# Editing a helical minibinder against a bacterial SmtB homolog

The target is a bacterial homolog of the transcriptional repressor SmtB, possibly a single domain of the full protein. Its site is mostly helical, with leucine, methionine and alanine side chains lying among glutamines, histidines and glutamates. A 74-residue minibinder meets it with two helices.

Target sequence: MSDCQRPNRPESLPPEHIPRVEELQTVSVLFKQLSDASRLRIFWLLCHCEACGTELAGIVEMTPPAVAHHLRLLRSSHLLVSRREGKEVYYRAADTAQSQALHHMIEEMVEISCPRDGRR

Starting binder: PSEKEIARLEAKKADKFLNLMVAFALFNEAATKFDDGDSSVSKKEVDRLEDELEDADKAFKKARKAVKKAKDDQ

Here is the predicted structure of the unmutated complex.
């Protein structure tokens, strides 16, 4: 309770509850991939709607080539599916465990940073 | 629910969130290696990690709902 409370010694930690260095290195690489706010915004939008690159560029106030760059990265990570309709390619988040997990992680991190009393 | 019970549920949610991040990172690494043709990763291993990711996501969602329900009942 107080700041005078003695911190735990390392030997009191359960070994199976300590993340391995290899796991944390893998998580570190993930954080680098997730560190681009524009790419996260594009992915989040595509969890909630289907859109083409031109529509996304307008919404996120970026150039079409910059949006295309992020879409290519998200697609190569298997986070998006696409379909062609006329001259446009429309994207949405893939209905996979990976995309659902990333969506939920983004929502939780936003809730931690900007708490809201609302349902989502 | 008491403040202590809510704090317990929040801690459980945080634990499940860490597990979810680890499971996501492990799956993403294995899936990328498999797609790149790395013979050290089999499709069976990718599928197993995907199942574990799904389970971790379900556990996190359950813990998140428990926290929300406890706060709503307050």
């Amino acid at each position: 309770m107080s700041d005078c409370q003695r911190p735990n010694r390392p030997e009191s930690l359960p070994p199976e509850h300590i993340p391995r260095v290899e796991e944390l290195q893998t998580v570190s690489v993930l954080f680098k991939q997730l560190s681009d706010a524009s790419r996260l915004r594009i992915f989040w939008l595509l969890c909630h709607c289907e859109a083409c690159g031109t529509e996304l560029a307008g919404i996120v106030e970026m150039t079409p080539p910059a949006v295309a760059h992020h879409l290519r990265l998200l697609r190569s990570s298997h986070l998006l599916v696409s379909r062609r309709e006329g001259k446009e390619v429309y994207y949405r988040a893939a209905d996979t465990a990976q995309s659902q997990a990333l969506h939920h992680m983004i929502e939780e991190m936003v809730e931690i940073s900007c708490p809201r009393d609302g349902r989502r | 629910p008491s403040e202590k019970e809510i704090a317990r549920l929040e801690a459980k949610k945080a634990d499940k969130f860490l597990n979810l991040m680890v499971a996501f990172a492990l799956f993403n690494e294995a899936a990328t290696k498999f797609d790149d043709g790395d013979s050290s990763v089999s499709k069976k291993e990718v599928d197993r990690l995907e199942d574990e990711l799904e389970d971790a996501d379900k556990a996190f969602k359950k813990a998140r709902k428990a926290v929300k329900k406890a706060k709503d009942d307050q």

All structures and binding effects here come from computation, and only experiments could confirm them. Each variant is built on the reference, the best design so far, and its edits carry forward only if it outperforms that reference.

## The two helices and the target's A97–E108 stretch

Together, E29->S in helix 1 and E50->Y in helix 2 outperform the starting design in silico. Binder E50 only grazes target A97, whereas Y50 rests against it and hydrogen-bonds to its backbone. S29 gives up a marginal contact with target T26. The tyrosine is the likelier contributor, though the edits are not separated, and both enter the reference.

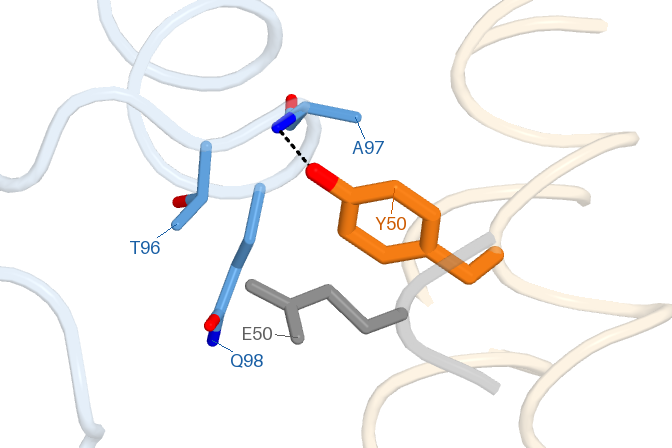
E50->Y beside target T96, A97 and Q98, with the old side chain gray, the new one orange and target residues blue. Only one of the repeated predictions is pictured each time, with dashes for its possible hydrogen bonds; the discussion ignores those that don't recur across predictions.

With K13->A and D57->M, predicted affinity falls sharply. In the reference, binder K13 forms a salt bridge with target E108, while D57 touches target A101 and hydrogen-bonds to H104. The variant cannot be placed reliably, perhaps because each helix loses a polar anchor.

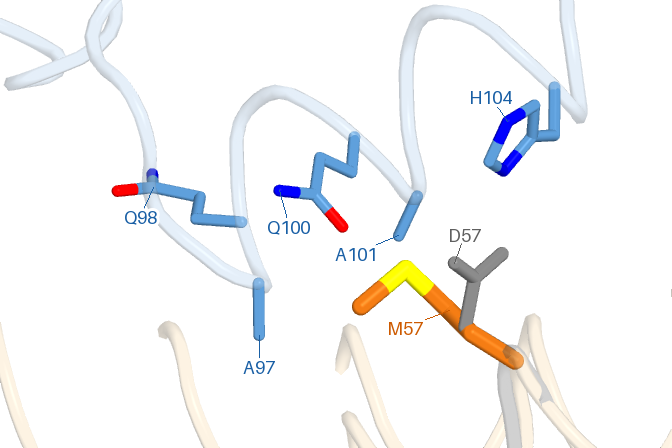
D57->M laid onto the reference pose, near target A97, Q98, Q100, A101 and H104.

The pair F24->L and F60->W has a strongly negative predicted effect. Binder F24 lies among target L30, Q98, L102 and M105, and F60 covers target H104 and E108. No dependable pose emerges. Leucine may underfill the first patch, or tryptophan may crowd the second.

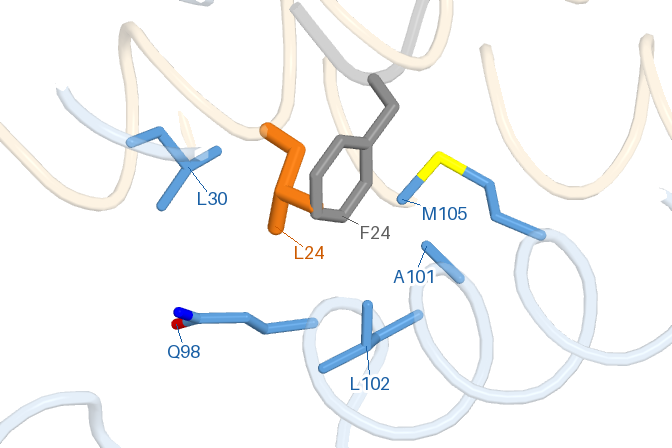
F24->L among target L30, Q98, A101, L102 and M105.

## Around target Q98 and H104

After V22->L and N28->M, both in helix 1, predicted affinity rises. Binder position 28 trades a hydrogen bond to target Q98 for packing against S77 and Q98, which suggests that a long nonpolar chain fits this polar edge. L22 has no lasting contact, although V22 touches target P19. Both edits carry forward.

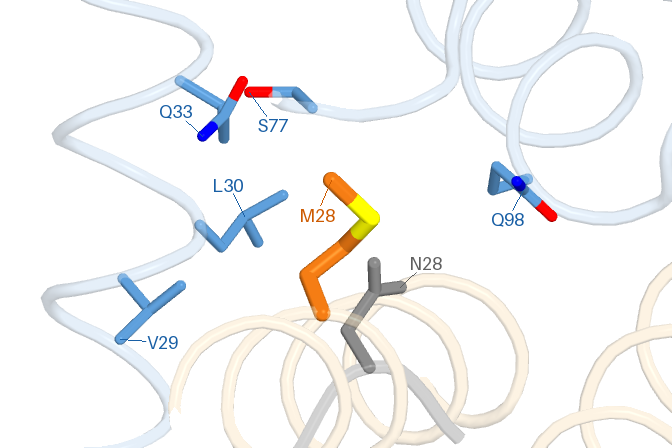
N28->M near target V29, L30, Q33, S77 and Q98.

The variant carrying K12->E and M28->N underperforms in silico. Asparagine recovers the hydrogen bond to target Q98 but loses S77. Binder position 12 stays off the target either way, so the missing methionine is the more direct explanation, though the charge reversal could also matter.

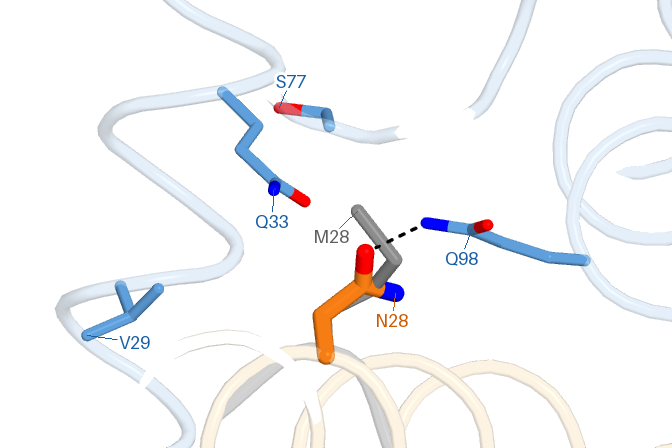
M28->N with target V29, Q33, S77 and Q98.

Combining M28->N with D57->Y makes predicted affinity fall steeply, and the binding mode becomes uncertain. The edits remove both the methionine lying against target S77 and Q98 and the aspartate bonded to target H104. The drop exceeds that of the previous variant, hinting that a bulky ring is costly at binder position 57.

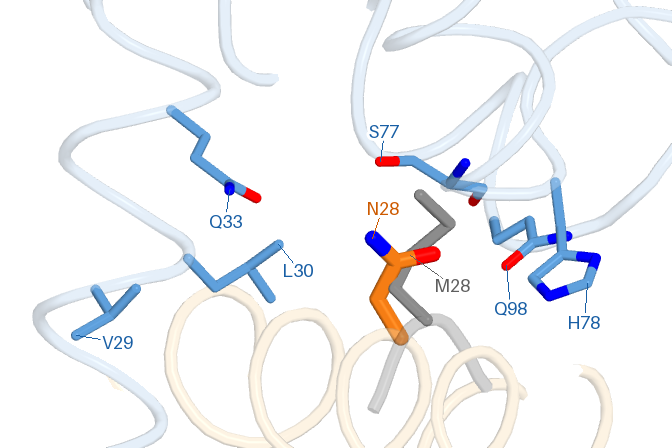
M28->N amid target V29, L30, Q33, S77, H78 and Q98.

For L53->F and D57->M, a turn apart on helix 2, the predicted effect is strongly negative. Binder L53 sits on target A97, Q98 and A101, but F53 meets A101 and M105 in a shifted pose. M57 touches target H104, M105 and E108 without the aspartate's hydrogen bond. Despite some new contacts, binder K13 loses its salt bridge and F17 leaves target M105 and E108. The larger side chains may push the binder out of register.

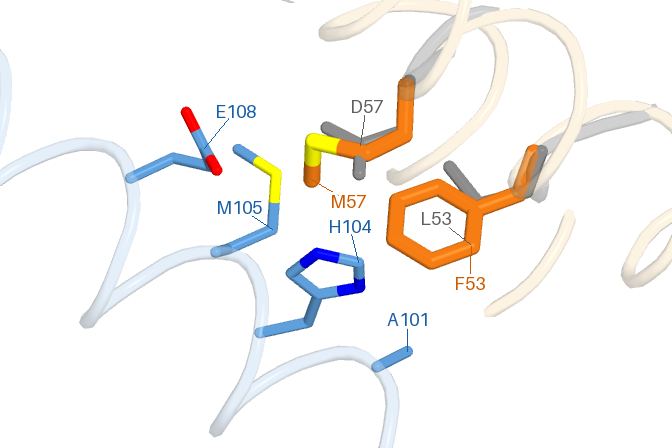
L53->F and D57->M by target A101, H104, M105 and E108, with the old binder laid onto the new pose.

E54->F plus K61->L, also on helix 2, outperforms the reference in silico. F54 settles against target A97, which the glutamate only brushes, and L61 keeps the lysine's contact with target H104. Nonpolar side chains plausibly cover these spots at a lower cost in shed water than charged ones. This variant becomes the reference.

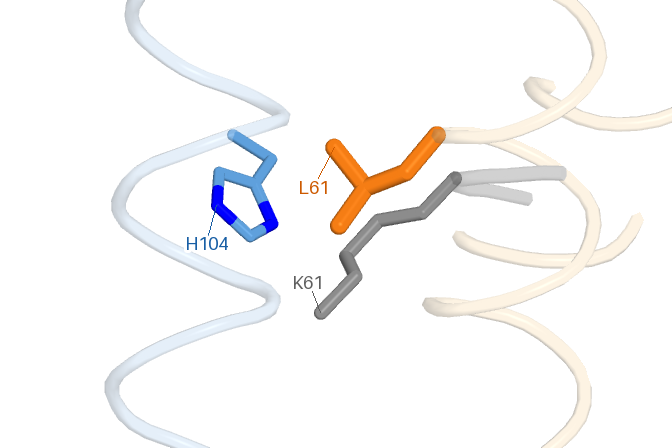
K61->L next to target H104.

## Helix 1 over target M105

Predicted affinity falls a long way with L20->R and K33->Q. Binder L20 lies on target A101 and M105, while binder K33 has no regular partner. The variant's placement is unresolved, but bringing a charge onto that nonpolar patch is a likely penalty.

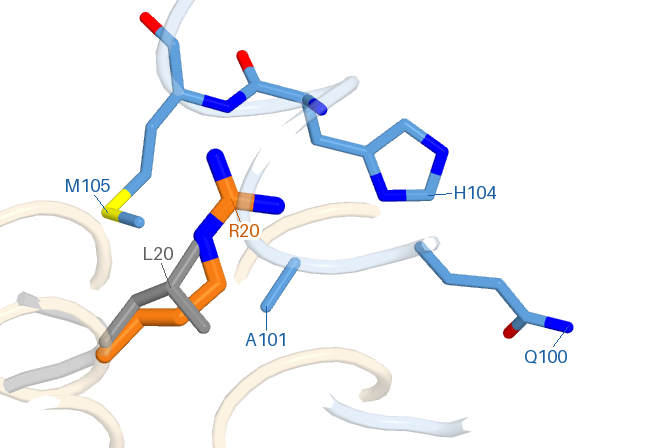
L20->R overlaid on the reference pose, with target Q100, A101, H104 and M105.

F17->M with S29->F has a negative predicted effect. M17 reaches the same target residues as the ring it replaces: M105, E108 and M109. F29 makes fuller contact with target T26, and binder M28 gains target L30. These contacts do not explain the decline.

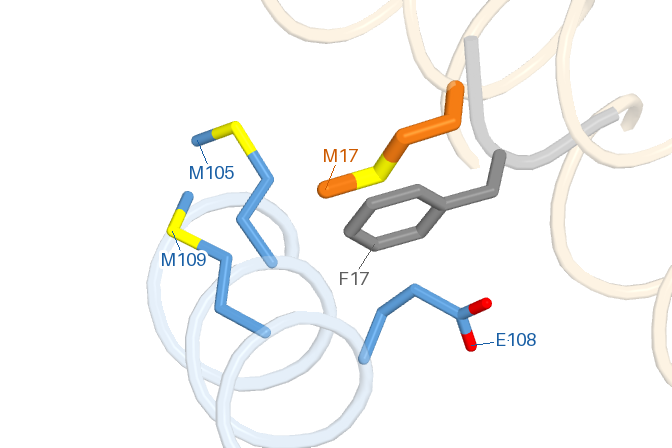
F17->M against target M105, E108 and M109.

For L18->K and M21->V, the predicted effect is positive. Binder M21 touches target M105, while the shorter, branched valine meets both L30 and M105, possibly a snugger fit. Position 18 makes no persistent contact before or after, so lysine may suit its exposure to water. The reference takes both edits.

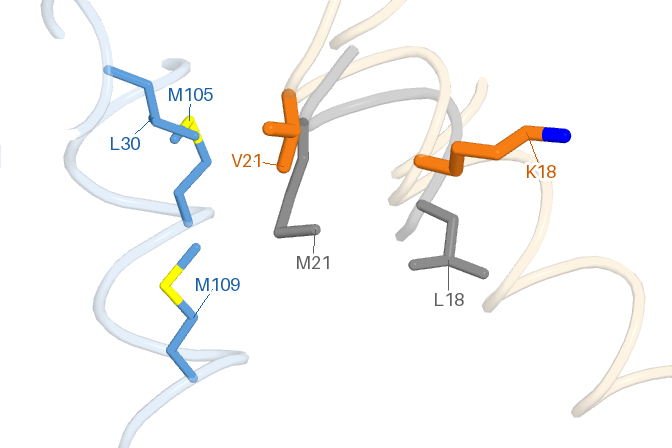
M21->V and L18->K, with target L30, M105 and M109.

## Helix 2 along target A97 and A101

With Y50->I and L53->I, the design underperforms by a wide margin in silico and has no reliable pose. Isoleucine cannot reproduce the tyrosine's hydrogen bond to the backbone of target A97. At binder position 53, branching closer to the main chain may also spoil leucine's fit against target A97, Q98 and A101.

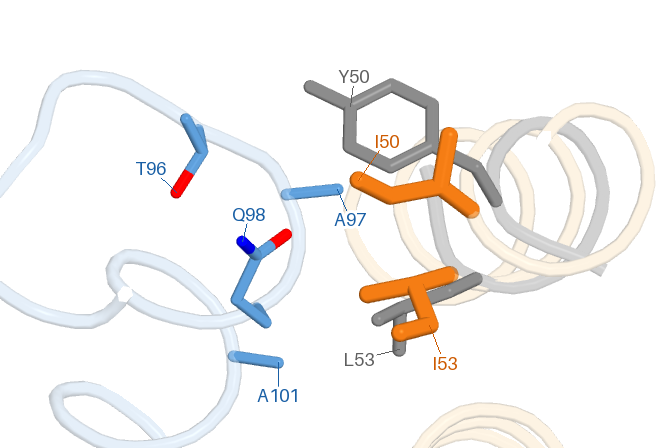
L53->I and Y50->I placed on the reference pose, beside target T96, A97, Q98 and A101.

K13->Y and D57->N bring a large fall in predicted affinity. Y13 hydrogen-bonds to target E108 in place of the salt bridge, and N57 bonds to the backbone of target A97 instead of H104. Binder R64 gains a salt bridge to target E108, but binder F17 and L20 lose target M109 and M105, respectively. The new interactions apparently do not make up for the old ones.

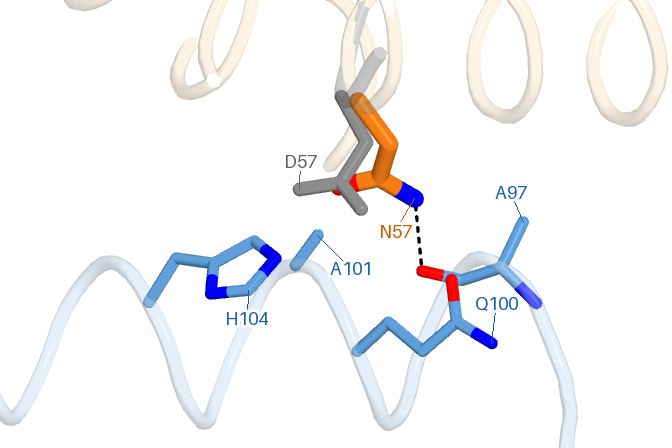
D57->N near target A97, Q100, A101 and H104.

## The middle of helix 1

F24->W paired with M28->N underperforms in silico. The tryptophan keeps target L102 and M105, adds L30 and A101, and hydrogen-bonds to the Q98 backbone. N28 also bonds to target Q98. Both positions lose target Q33, however, and binder L26, S29 and L53 each lose packing. The larger ring may displace its neighbors, but every variant with M28->N has declined, so the cause is unclear.

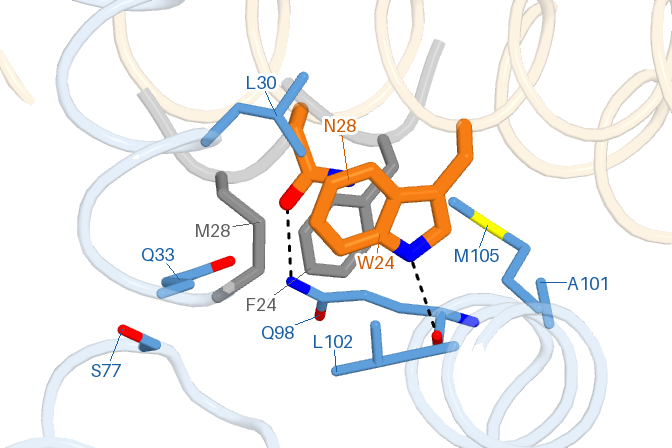
F24->W and M28->N among target L30, Q33, S77, Q98, A101, L102 and M105.

The predicted effect of F17->V and A25->W is severely negative. Where F17 spans target M105, E108 and M109, valine only skims E108. Binder position 25 moves from target T26 to target P19, L24 and V27 as the pose shifts, and binder V21 loses target L30. Removing bulk at one point and adding it two turns along may tilt the helix.

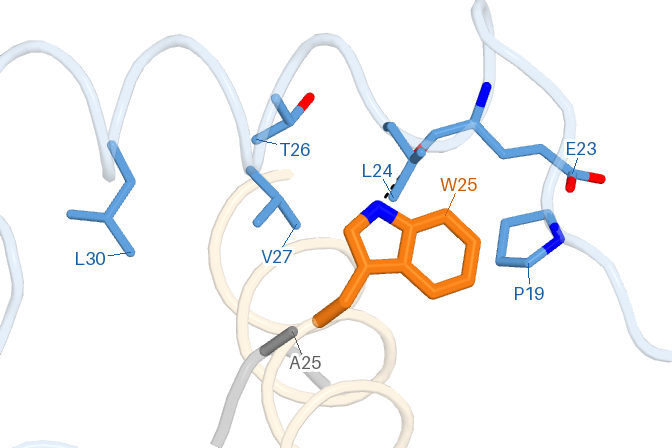
A25->W with target P19, E23, L24, T26, V27 and L30.

When K13->R accompanies F24->H, predicted affinity falls. Arginine preserves the salt bridge with target E108. Histidine keeps target Q98 and M105 and bonds to the Q98 backbone, but no longer touches target Q33 or L102. As with tryptophan, the extra hydrogen bond brings no overall gain, suggesting that fit matters more at binder position 24.

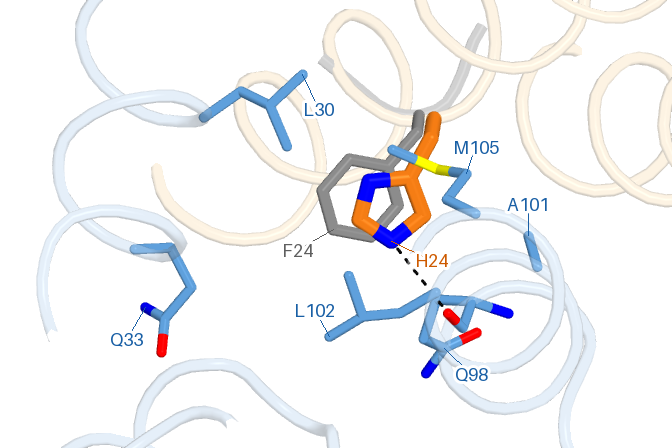
F24->H amid target L30, Q33, Q98, A101, L102 and M105.

## Binder position 50 and the face of helix 1

The L26->I and Y50->L variant underperforms heavily in silico, with no trustworthy placement. In the reference, binder L26 touches target T26 and Y50 holds target A97. Like isoleucine, leucine at position 50 offers neither a ring nor a hydroxyl, which may account for the loss.

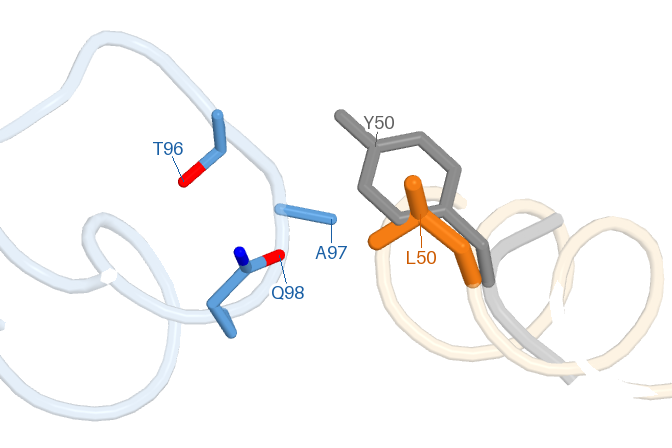
Y50->L superimposed on the reference pose, near target T96, A97 and Q98.

With F17->M and Y50->F, predicted affinity falls far below the reference. The binder adopts another pose, in which F50 meets target P65 instead of A97 and M17 loses its hold on the target. M17 keeps its contacts in the earlier variant that retains Y50, so the missing hydroxyl is the stronger suspect.

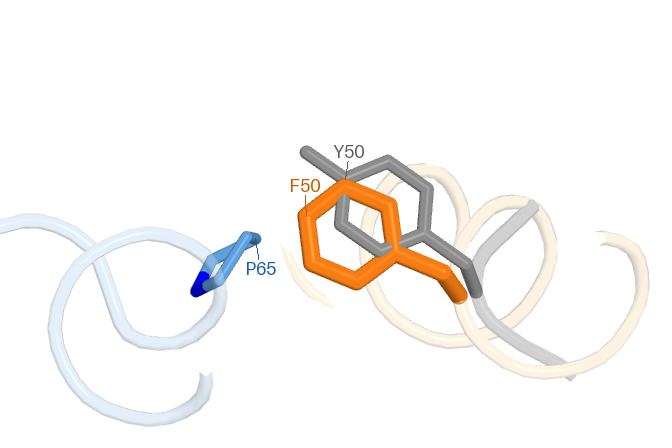
Y50->F beside target P65, with the old binder laid onto the new pose.

L20->K together with Y50->H has a large negative predicted effect, leaving the pose undetermined. Lysine brings charge to the position facing target A101 and M105, as arginine does, and histidine may be too short to reach the backbone of target A97. Either edit could be responsible.

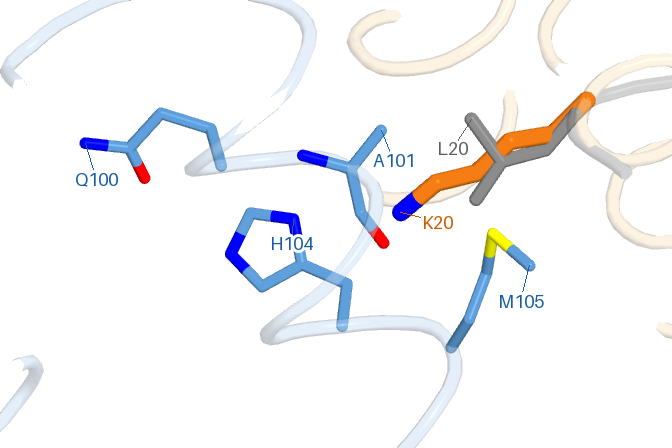
L20->K laid onto the reference pose, by target Q100, A101, H104 and M105.

## The whole interface

The best design carries L18->K, M21->V, V22->L, N28->M, E29->S, E50->Y, E54->F and K61->L. It far outperforms the start in silico, and its interface is predicted with confidence.

Final binder: PSEKEIARLEAKKADKFKNLVLAFALFMSAATKFDDGDSSVSKKEVDRLYDELFDADKAFLKARKAVKKAKDDQ

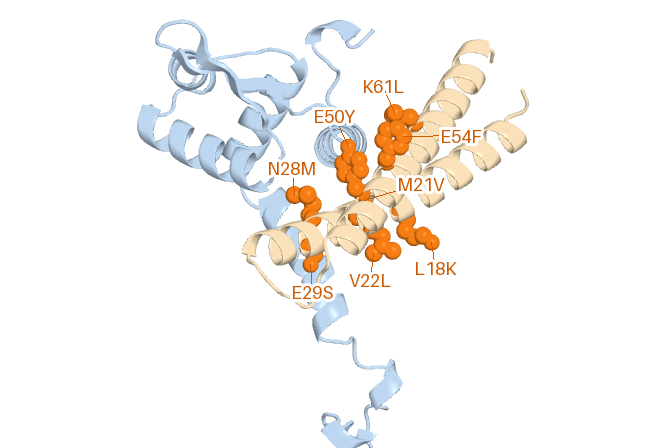
The final complex, with the target pale blue, the binder pale orange and side chains that differ from the start as orange spheres.

Because the edits come in pairs, preferences at single positions remain inferences. On binder helix 1, the predictions favor a nonpolar ridge of F17, L20, V21 and F24 around target M105, extended by M28 against target Q33 and Q98. On helix 2, they favor tyrosine at 50 for its bond to the backbone of target A97, with L53 and F54 packed nearby and F60 and L61 over target H104. Polar links complete the modelled interface: binder K13 to target E108, binder D57 to target H104, binder R64 to target E107, and binder D35 to target H78.

The predictions disfavor positive charge at binder position 20, a bulky ring at 25, and the replacements tried for F17, F24, Y50, L53 and D57. They favor keeping those anchors and adding well-fitted nonpolar contact around them, without trading existing packing for an extra hydrogen bond.